# Fitting a nanobody to an SMI1/KNR4 family protein

How do you cover a greasy patch without stranding the charges around it? That is the problem posed by our target, an SMI1/KNR4 family protein, whose site mixes tryptophan, tyrosine and aliphatic side chains with a lysine and several carboxylates.

The target: MDTTKLSDTKLAALSAAHPTLPSEYFAYLRDVGWGEAVSGRMIYSGPVAPQDVYGATFSRTDIVLLGDDLQGYCFGYDRTASAYGETTPSGDWQAWPADKGLRHHVGA

The starting nanobody: QVQLQESGGGLVQAGGSLRLSCVASGRGFIILRMVWFRQAPGKERKFVAAILGEDTSYAESVKGRFTISRDNAKNTVHLQMNSLKPEDTAVYYCHSMFTGLRGDYWGKGTQVTVSS

Modelled complex:
Amino acid sequence: MDTTKLSDTKLAALSAAHPTLPSEYFAYLRDVGWGEAVSGRMIYSGPVAPQDVYGATFSRTDIVLLGDDLQGYCFGYDRTASAYGETTPSGDWQAWPADKGLRHHVGA
Amino acid sequence: QVQLQESGGGLVQAGGSLRLSCVASGRGFIILRMVWFRQAPGKERKFVAAILGEDTSYAESVKGRFTISRDNAKNTVHLQMNSLKPEDTAVYYCHSMFTGLRGDYWGKGTQVTVSS
């Protein structure tokens, strides 16, 4: 695992810009950091709009991407449903079970 | 379809420098993030460096010697490798995330050989 922790200044800016994202996510970026996680998944240094991955016509505005598995699946957070989940390589969203958080899925 | 192509590898003496490039080609794709990995013979691929926007992350073994950067106008990411050591000898691969139904998001690799 090779990760880079975000600075307090960057975290404050991200938290202010994304008030509906869970505190667990920002704590992960502070305590573990972004980059290659233990599971071999890539954690992003901040939320990424799905339109930047799947194109400008991607219709879901309520999800943001937080990383990917290096195999074409992204994972992220649905801000309306308050749930983590994943996208397939074609962009289809599926929520993860509500009883599991980010650290469980990225092996932290 | 988007393809990744690495270039800039070669043979260099210890203490020397190389600059690798990874070019994303295809329909109007903007490089979201790019990761360099390397693989020495008989070993598994290892993380080297990542870039997302202006944020960078480095493996401890290359910090201070390698610099990752991007040129969005050319859909290119660079890896500047300074103070090269024989243990940096490997095939270097780039990896990007982009839209598509294919699962092959890796380049074909470029060989870097550092001689003493």

Numbering is sequential along each chain, without an antibody scheme. Every structure and binding effect here is a computational prediction, not a measurement.

Initially, the binder's CDR2 gathers around target Trp34, CDR1 reaches target Val48 and Asp68, and CDR3 covers target Leu70 through Gly72. Each step mutates the template, our best binder so far.

## Asp55Asn + Thr99Leu + Leu101Val

Binder Asp55 forms a salt bridge with target Lys10, hydrogen bonds to target Ser45 and leans on target Trp34. Binder Thr99 meets target Val53 and Tyr54, while binder Leu101 has no lasting partner. Should the binder carry these mutations, its predicted affinity will fall sharply.

No reliable pose emerges, and we keep the template. Asparagine cannot supply the salt bridge's negative charge, a plausible cause, though the other mutations may contribute.

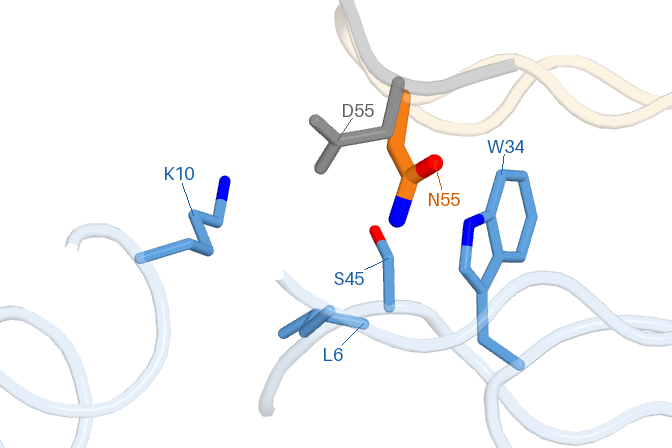
Asp55Asn is overlaid on the template's pose, old side chain gray and new orange, with target Lys10, Trp34 and Ser45 in blue. These views use one predicted model apiece and draw its polar contacts as dashes; some don't hold up in repeat predictions, and the text doesn't count them.

## Val35Trp + Leu52Trp

Binder Val35 touches target Met42, and binder Leu52 nestles among target Trp34, Tyr44 and Val48. The double tryptophan variant is predicted to lose much of its affinity.

It cannot be placed with confidence and is dropped. Probably at least one indole is too big for a space already occupied by a smaller group.

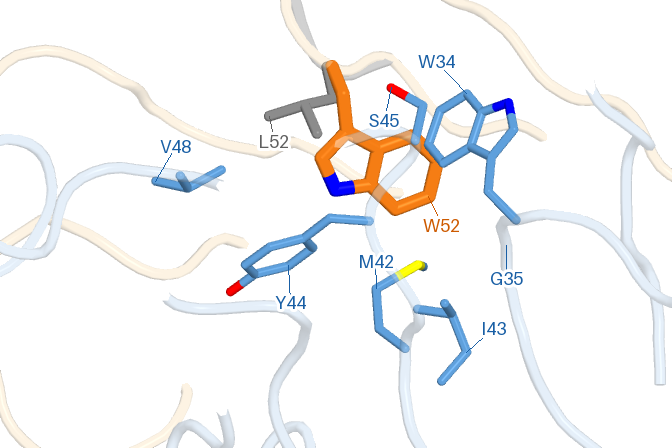
Leu52Trp is overlaid on the template's pose, with target Trp34, Tyr44 and Val48.

## Leu32Val + Asp55Tyr + Tyr105Trp

Binder Leu32 contacts target Val48 and Val53, binder Asp55 pairs with target Lys10, and binder Tyr105 covers target Gln71 and Gly72. This variant is expected to bind far less avidly than the template.

Its pose is uncertain, and we discard it. Losing the carboxylate is again a suspect, alongside altered packing.

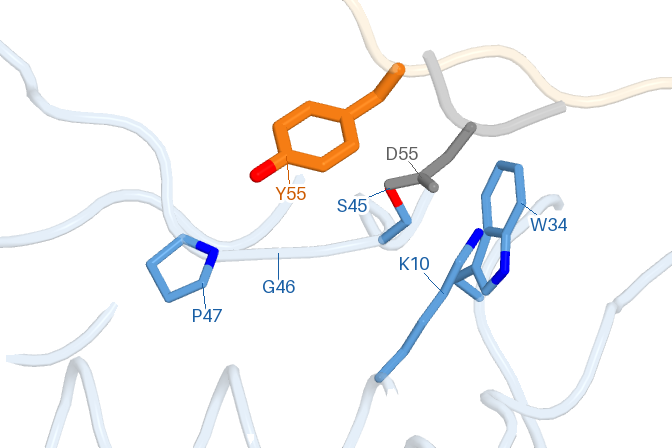
Asp55Tyr is shown with target Lys10, Trp34 and Ser45.

## Gly28Ser + Leu52Met

Binder Gly28, in CDR1, makes no regular contact, whereas binder Leu52 lies against target Trp34, Tyr44 and Val48. The computed verdict on this pair is favorable, and it becomes the template.

Ser28 stays off the target. Met52 keeps both aromatic partners but gives up the valine. Its flexible, unbranched chain may fit the rings more comfortably, although contacts alone do not explain the gain.

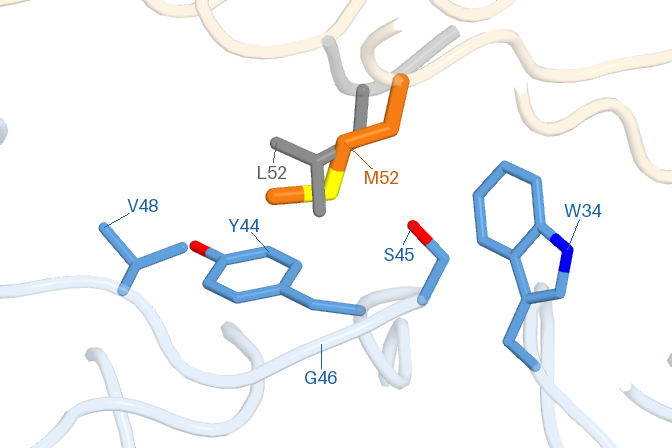
Leu52Met is shown with target Trp34, Tyr44 and Val48.

## Ile30Thr + Ser57Ala + Thr99Ile

Binder Ile30 has no stable partner. Binder Ser57 rests on target Trp34, hydrogen bonding to its backbone and to target Thr4, and binder Thr99 now just grazes target Asp52. For this trio, the model expects binding to rise, so all three carry forward.

Ala57 loses the hydrogen bonds but stays against the tryptophan, and Ile99 packs against target Asp52. Perhaps the serine's bonds scarcely repaid the cost of stripping water from its hydroxyl. We cannot separate that from the other two changes.

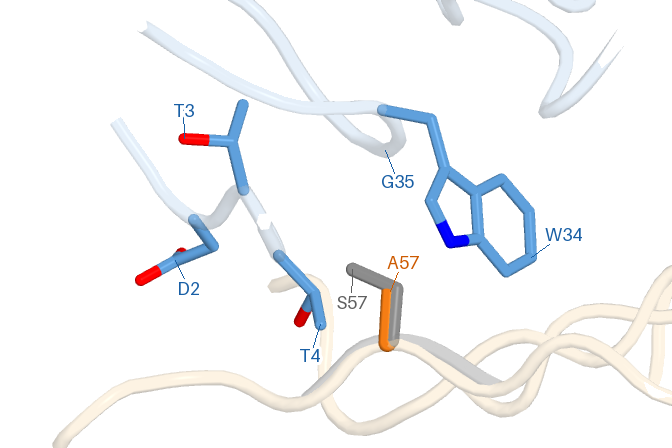
Ser57Ala is shown with target Thr4 and Trp34.

## Thr56Leu + Ala57Ile

Both binder residues engage target Trp34, Thr56 through a backbone hydrogen bond and Ala57 through packing. Should the binder take both mutations, its modelled affinity will drop steeply.

No dependable pose is found, so the template stands. A branched side chain may not fit where alanine's methyl sits.

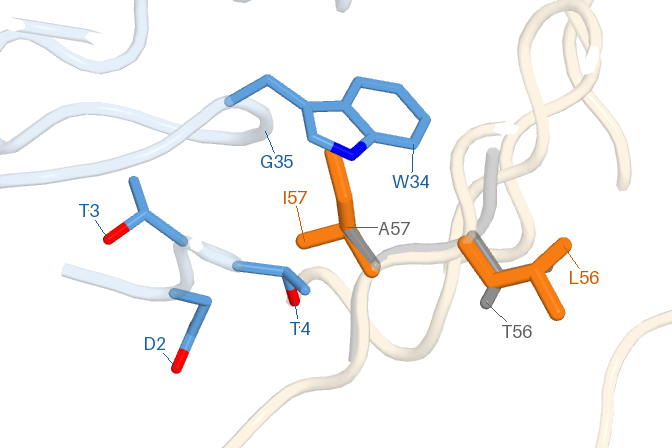
Thr56Leu + Ala57Ile is overlaid on the template's pose, with target Thr4, Trp34 and Gly35.

## Ser28Thr + Met52Ile

Binder Ser28 has no steady contact, and binder Met52 touches target Trp34 and Tyr44. This variant will, by prediction, lose a great deal of affinity, and we set it aside.

Thr28 remains unengaged and Ile52 still touches both rings, but binder Thr56 loses its backbone hydrogen bond to target Trp34. Isoleucine branches next to the backbone and may nudge the loop. Keeping the same neighbors need not mean keeping the fit.

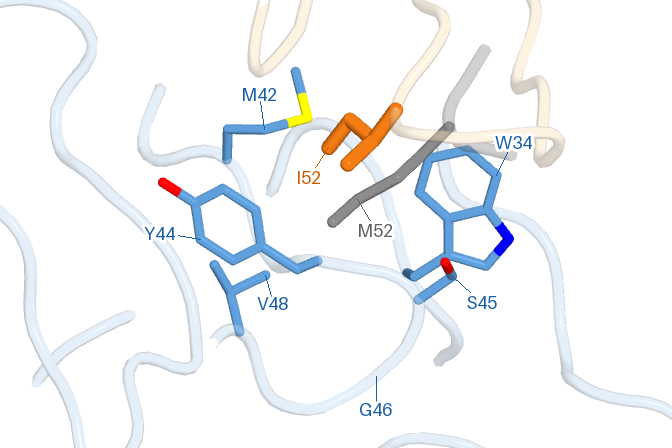
Met52Ile is shown with target Trp34 and Tyr44.

## Ile51Tyr + Asp55Thr + Ala59Thr

Binder Ile51 skims target Trp34, binder Asp55 holds target Lys10 and Ser45, and binder Ala59 abuts target Asp2. The variant is predicted to bind much less avidly than the template.

It has no trustworthy pose and goes no further. The missing charge, added bulk in CDR2, or both could be responsible.

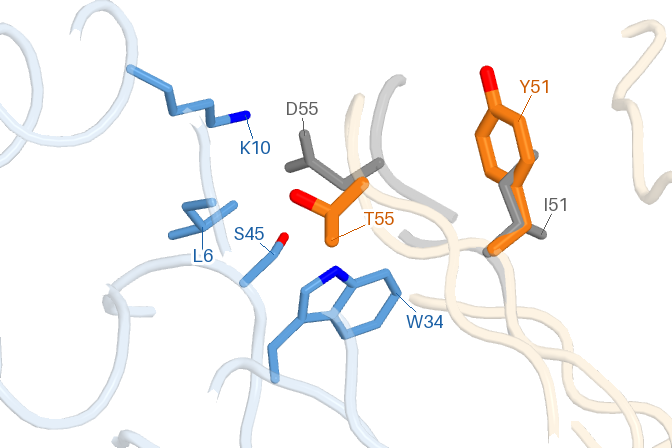
Ile51Tyr + Asp55Thr is overlaid on the template's pose, with target Lys10, Trp34 and Ser45.

## Ala50Lys + His95Phe

Binder Ala50 sits against target Trp34, and binder His95 against target Leu70. The computed call on binding is strongly unfavorable.

The placement is unresolved, and the template stays. Lysine probably forces a long, charged chain into a tight spot beside the indole, though the phenylalanine may also matter.

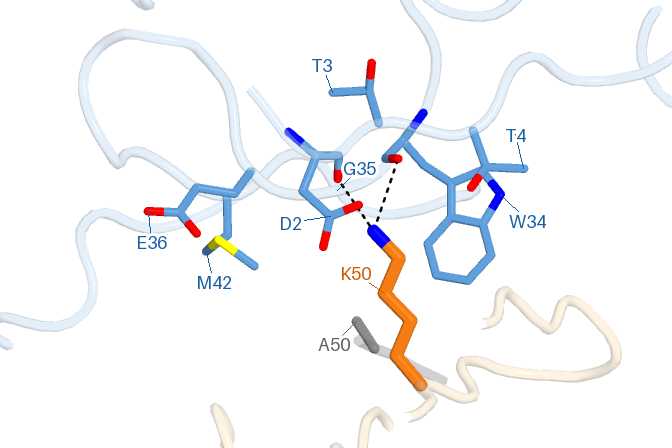
Ala50Lys is shown with target Trp34, Glu36 and Met42.

## Ala57Leu + Phe98Lys + Arg102Ile

Binder Ala57 touches target Trp34. In CDR3, Phe98 brushes target Asp52, and Arg102 brushes target Val53, Tyr54, Pro89 and Ser90. Here the model expects binding to fall a long way.

No convincing pose appears, and nothing is kept. Crowding at position 57 would fit the earlier isoleucine result, without clearing the CDR3 mutations.

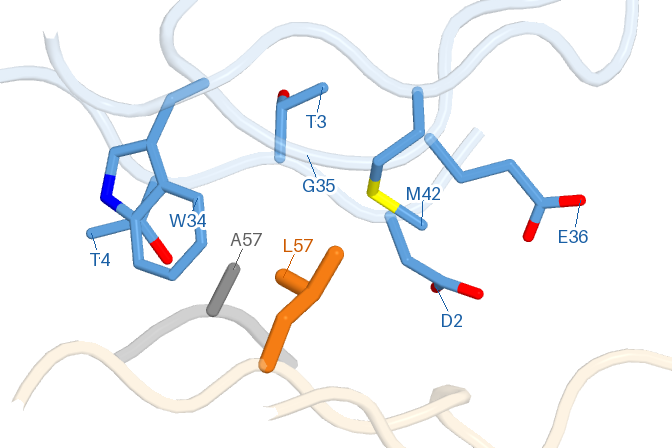
Ala57Leu is shown with target Thr4, Trp34 and Gly35.

## Arg33Asn + Gly100Leu

Binder Arg33 lies along target Met42 and Tyr44 and forms a salt bridge with target Asp68. Binder Gly100 hydrogen bonds to target Asp52, backbone to backbone. Should both change, predicted affinity will fall heavily, so we retain the template.

Asn33 has no lasting contact, and Leu100 trades the hydrogen bond for packing on target Val53. The pose shifts: binder Met97 and Phe98 find target Tyr44, while binder Leu32 leaves target Val48. The new packing apparently cannot make up for what is lost.

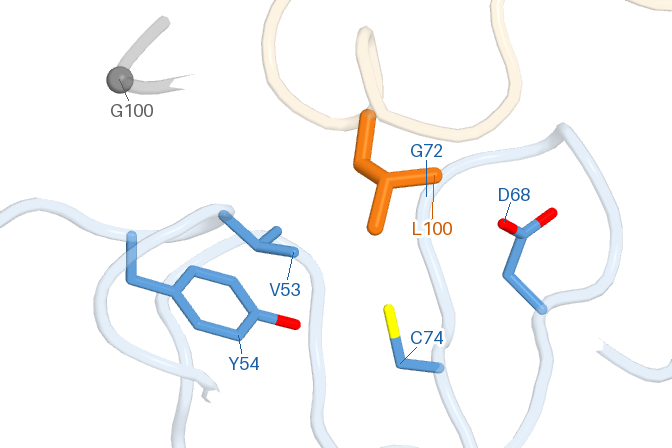
Gly100Leu is shown with target Val53, Tyr54 and Asp68, the template overlaid on the variant's pose.

## Leu32Tyr + Asp55Thr + Ala57Tyr

These binder positions contact target Val48, Lys10 and Trp34, respectively. The variant is predicted to suffer a large loss of affinity.

It yields no credible pose and is rejected. Two earlier suspects coincide here, a neutral residue at 55 and bulk at 57.

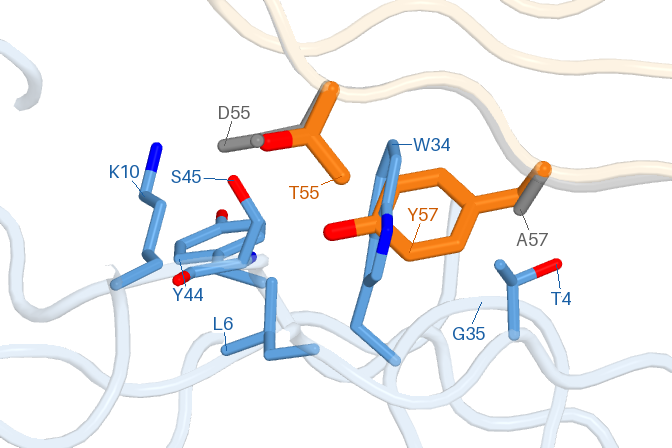
Asp55Thr + Ala57Tyr is overlaid on the template's pose, with target Lys10, Trp34 and Ser45.

## Ile99Arg + Asp104Glu

Binder Ile99 rests on target Asp52, while binder Asp104 hardly reaches target Leu70, Gln71 and Gly72. This variant is expected to bind about as well as the template, which stays.

Arg99 makes a salt bridge with target Asp52 and Glu104 meets target Gln71, but binder Arg33 leaves target Tyr44. The changes may cancel, or the new ion pair may only repay its desolvation cost.

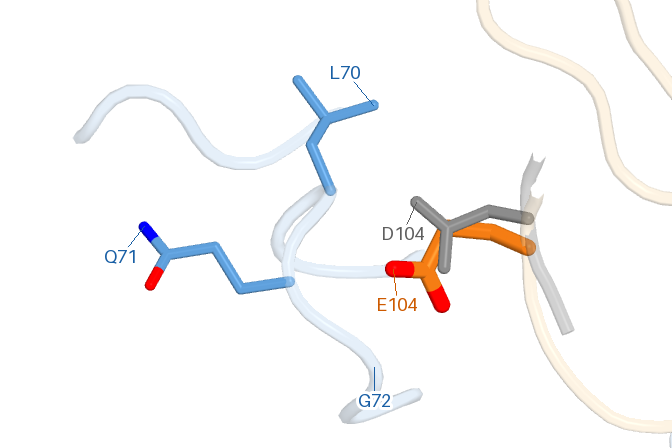
Asp104Glu is shown with target Leu70, Gln71 and Gly72.

## Met34Ala + Asp104Gly

Binder Met34, in CDR1, has no consistent target contact, and binder Asp104 lies at the fringe of target Leu70 through Gly72. The predicted effect on binding is favorable, and both mutations join the template.

Neither new residue steadily touches the target, and binder Thr56 loses its backbone hydrogen bond, so contacts do not explain the gain. That bond is evidently dispensable here, which cautions against blaming it alone for the Ser28Thr + Met52Ile result.

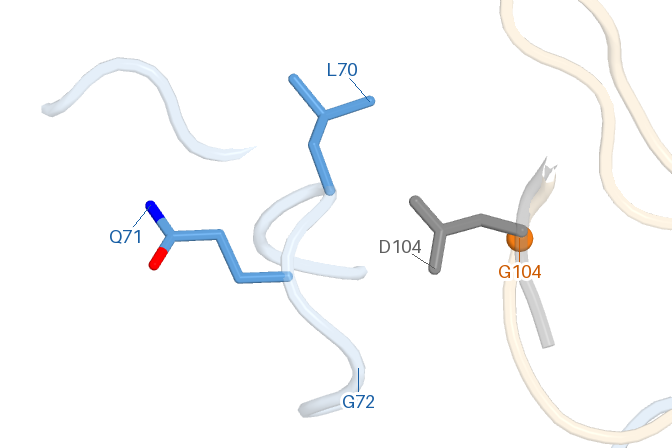
Asp104Gly is shown with target Leu70, Gln71 and Gly72.

## Met52Leu + Ala57Asp

Binder Met52 and Ala57 both touch target Trp34, and the methionine also reaches target Tyr44. For this pair, the model expects binding to fall substantially, and neither is kept.

The binder adopts a different pose, with Leu52 on target Tyr44 and Val53, and Asp57 hydrogen bonding to target Ser45 while still touching the tryptophan. Since leucine suited the starting pose, the new charge is the likelier disruption.

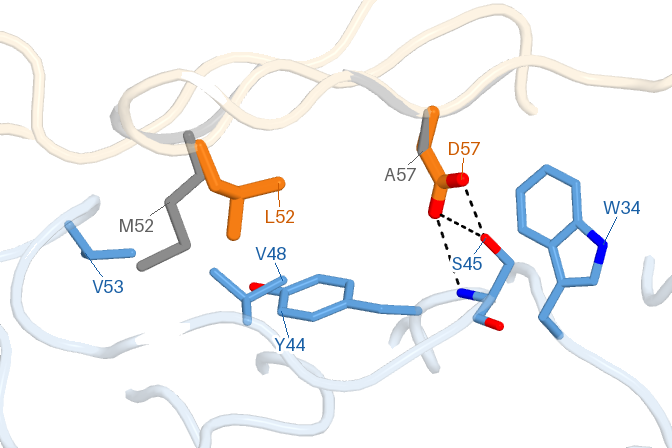
Met52Leu + Ala57Asp is shown with target Trp34, Tyr44 and Ser45, the template overlaid on the variant's pose.

## Leu32Phe + Asp55Trp + His95Ile

Binder Leu32 meets target Val48, binder Asp55 pairs with target Lys10, and binder His95 touches target Leu70. Should the binder carry all three mutations, its computed affinity will plunge.

No firm pose results, and the template stands. Extra hydrophobic surface seems a poor substitute for the aspartate's polar bonds, though any of the three could contribute.

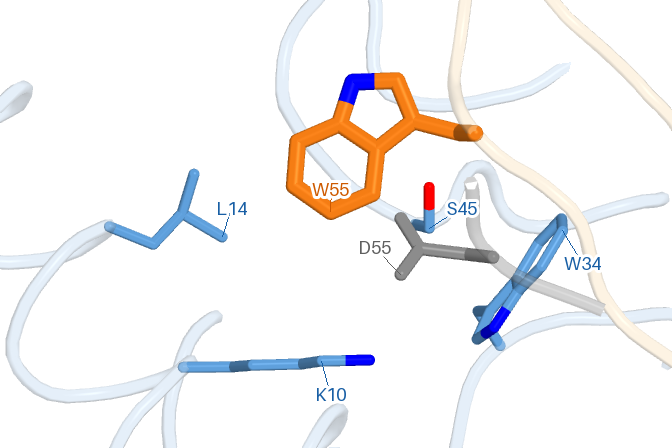
Asp55Trp is shown with target Lys10, Trp34 and Ser45.

## What this target wants

The best design carries Gly28Ser + Ile30Thr + Met34Ala + Leu52Met + Ser57Ala + Thr99Ile + Asp104Gly. It is predicted to bind far better than the start, with a confidently modelled interface.

Its sequence: QVQLQESGGGLVQAGGSLRLSCVASGRSFTILRAVWFRQAPGKERKFVAAIMGEDTAYAESVKGRFTISRDNAKNTVHLQMNSLKPEDTAVYYCHSMFIGLRGGYWGKGTQVTVSS

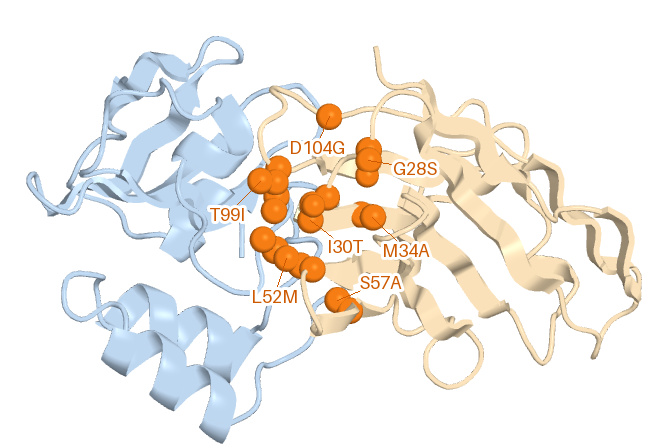
The final complex shows the target in pale blue and the binder in pale orange, with side chains changed from the start as orange spheres.

Because mutations always came in groups, these preferences are inferences. The predictions favor a close fit around target Trp34: small alanines at binder positions 50 and 57, and a flexible methionine at 52 that also reaches target Tyr44. They favor keeping two charge pairs, binder Asp55 with target Lys10 and binder Arg33 with target Asp68.

Around these, binder Leu32, Val35 and His95 supply moderately sized packing against target Val48, Met42 and Leu70. In CDR3, Ile99 rests on target Asp52, while binder Gly100 and Arg102 bond through their backbones to target Asp52 and Val53.

The predictions argue against neutralizing binder position 55 or 33, putting bulk or charge at 50 or 57, and placing tryptophan or isoleucine at 52. They favor covering the aromatic patch snugly while leaving those neighboring charges paired.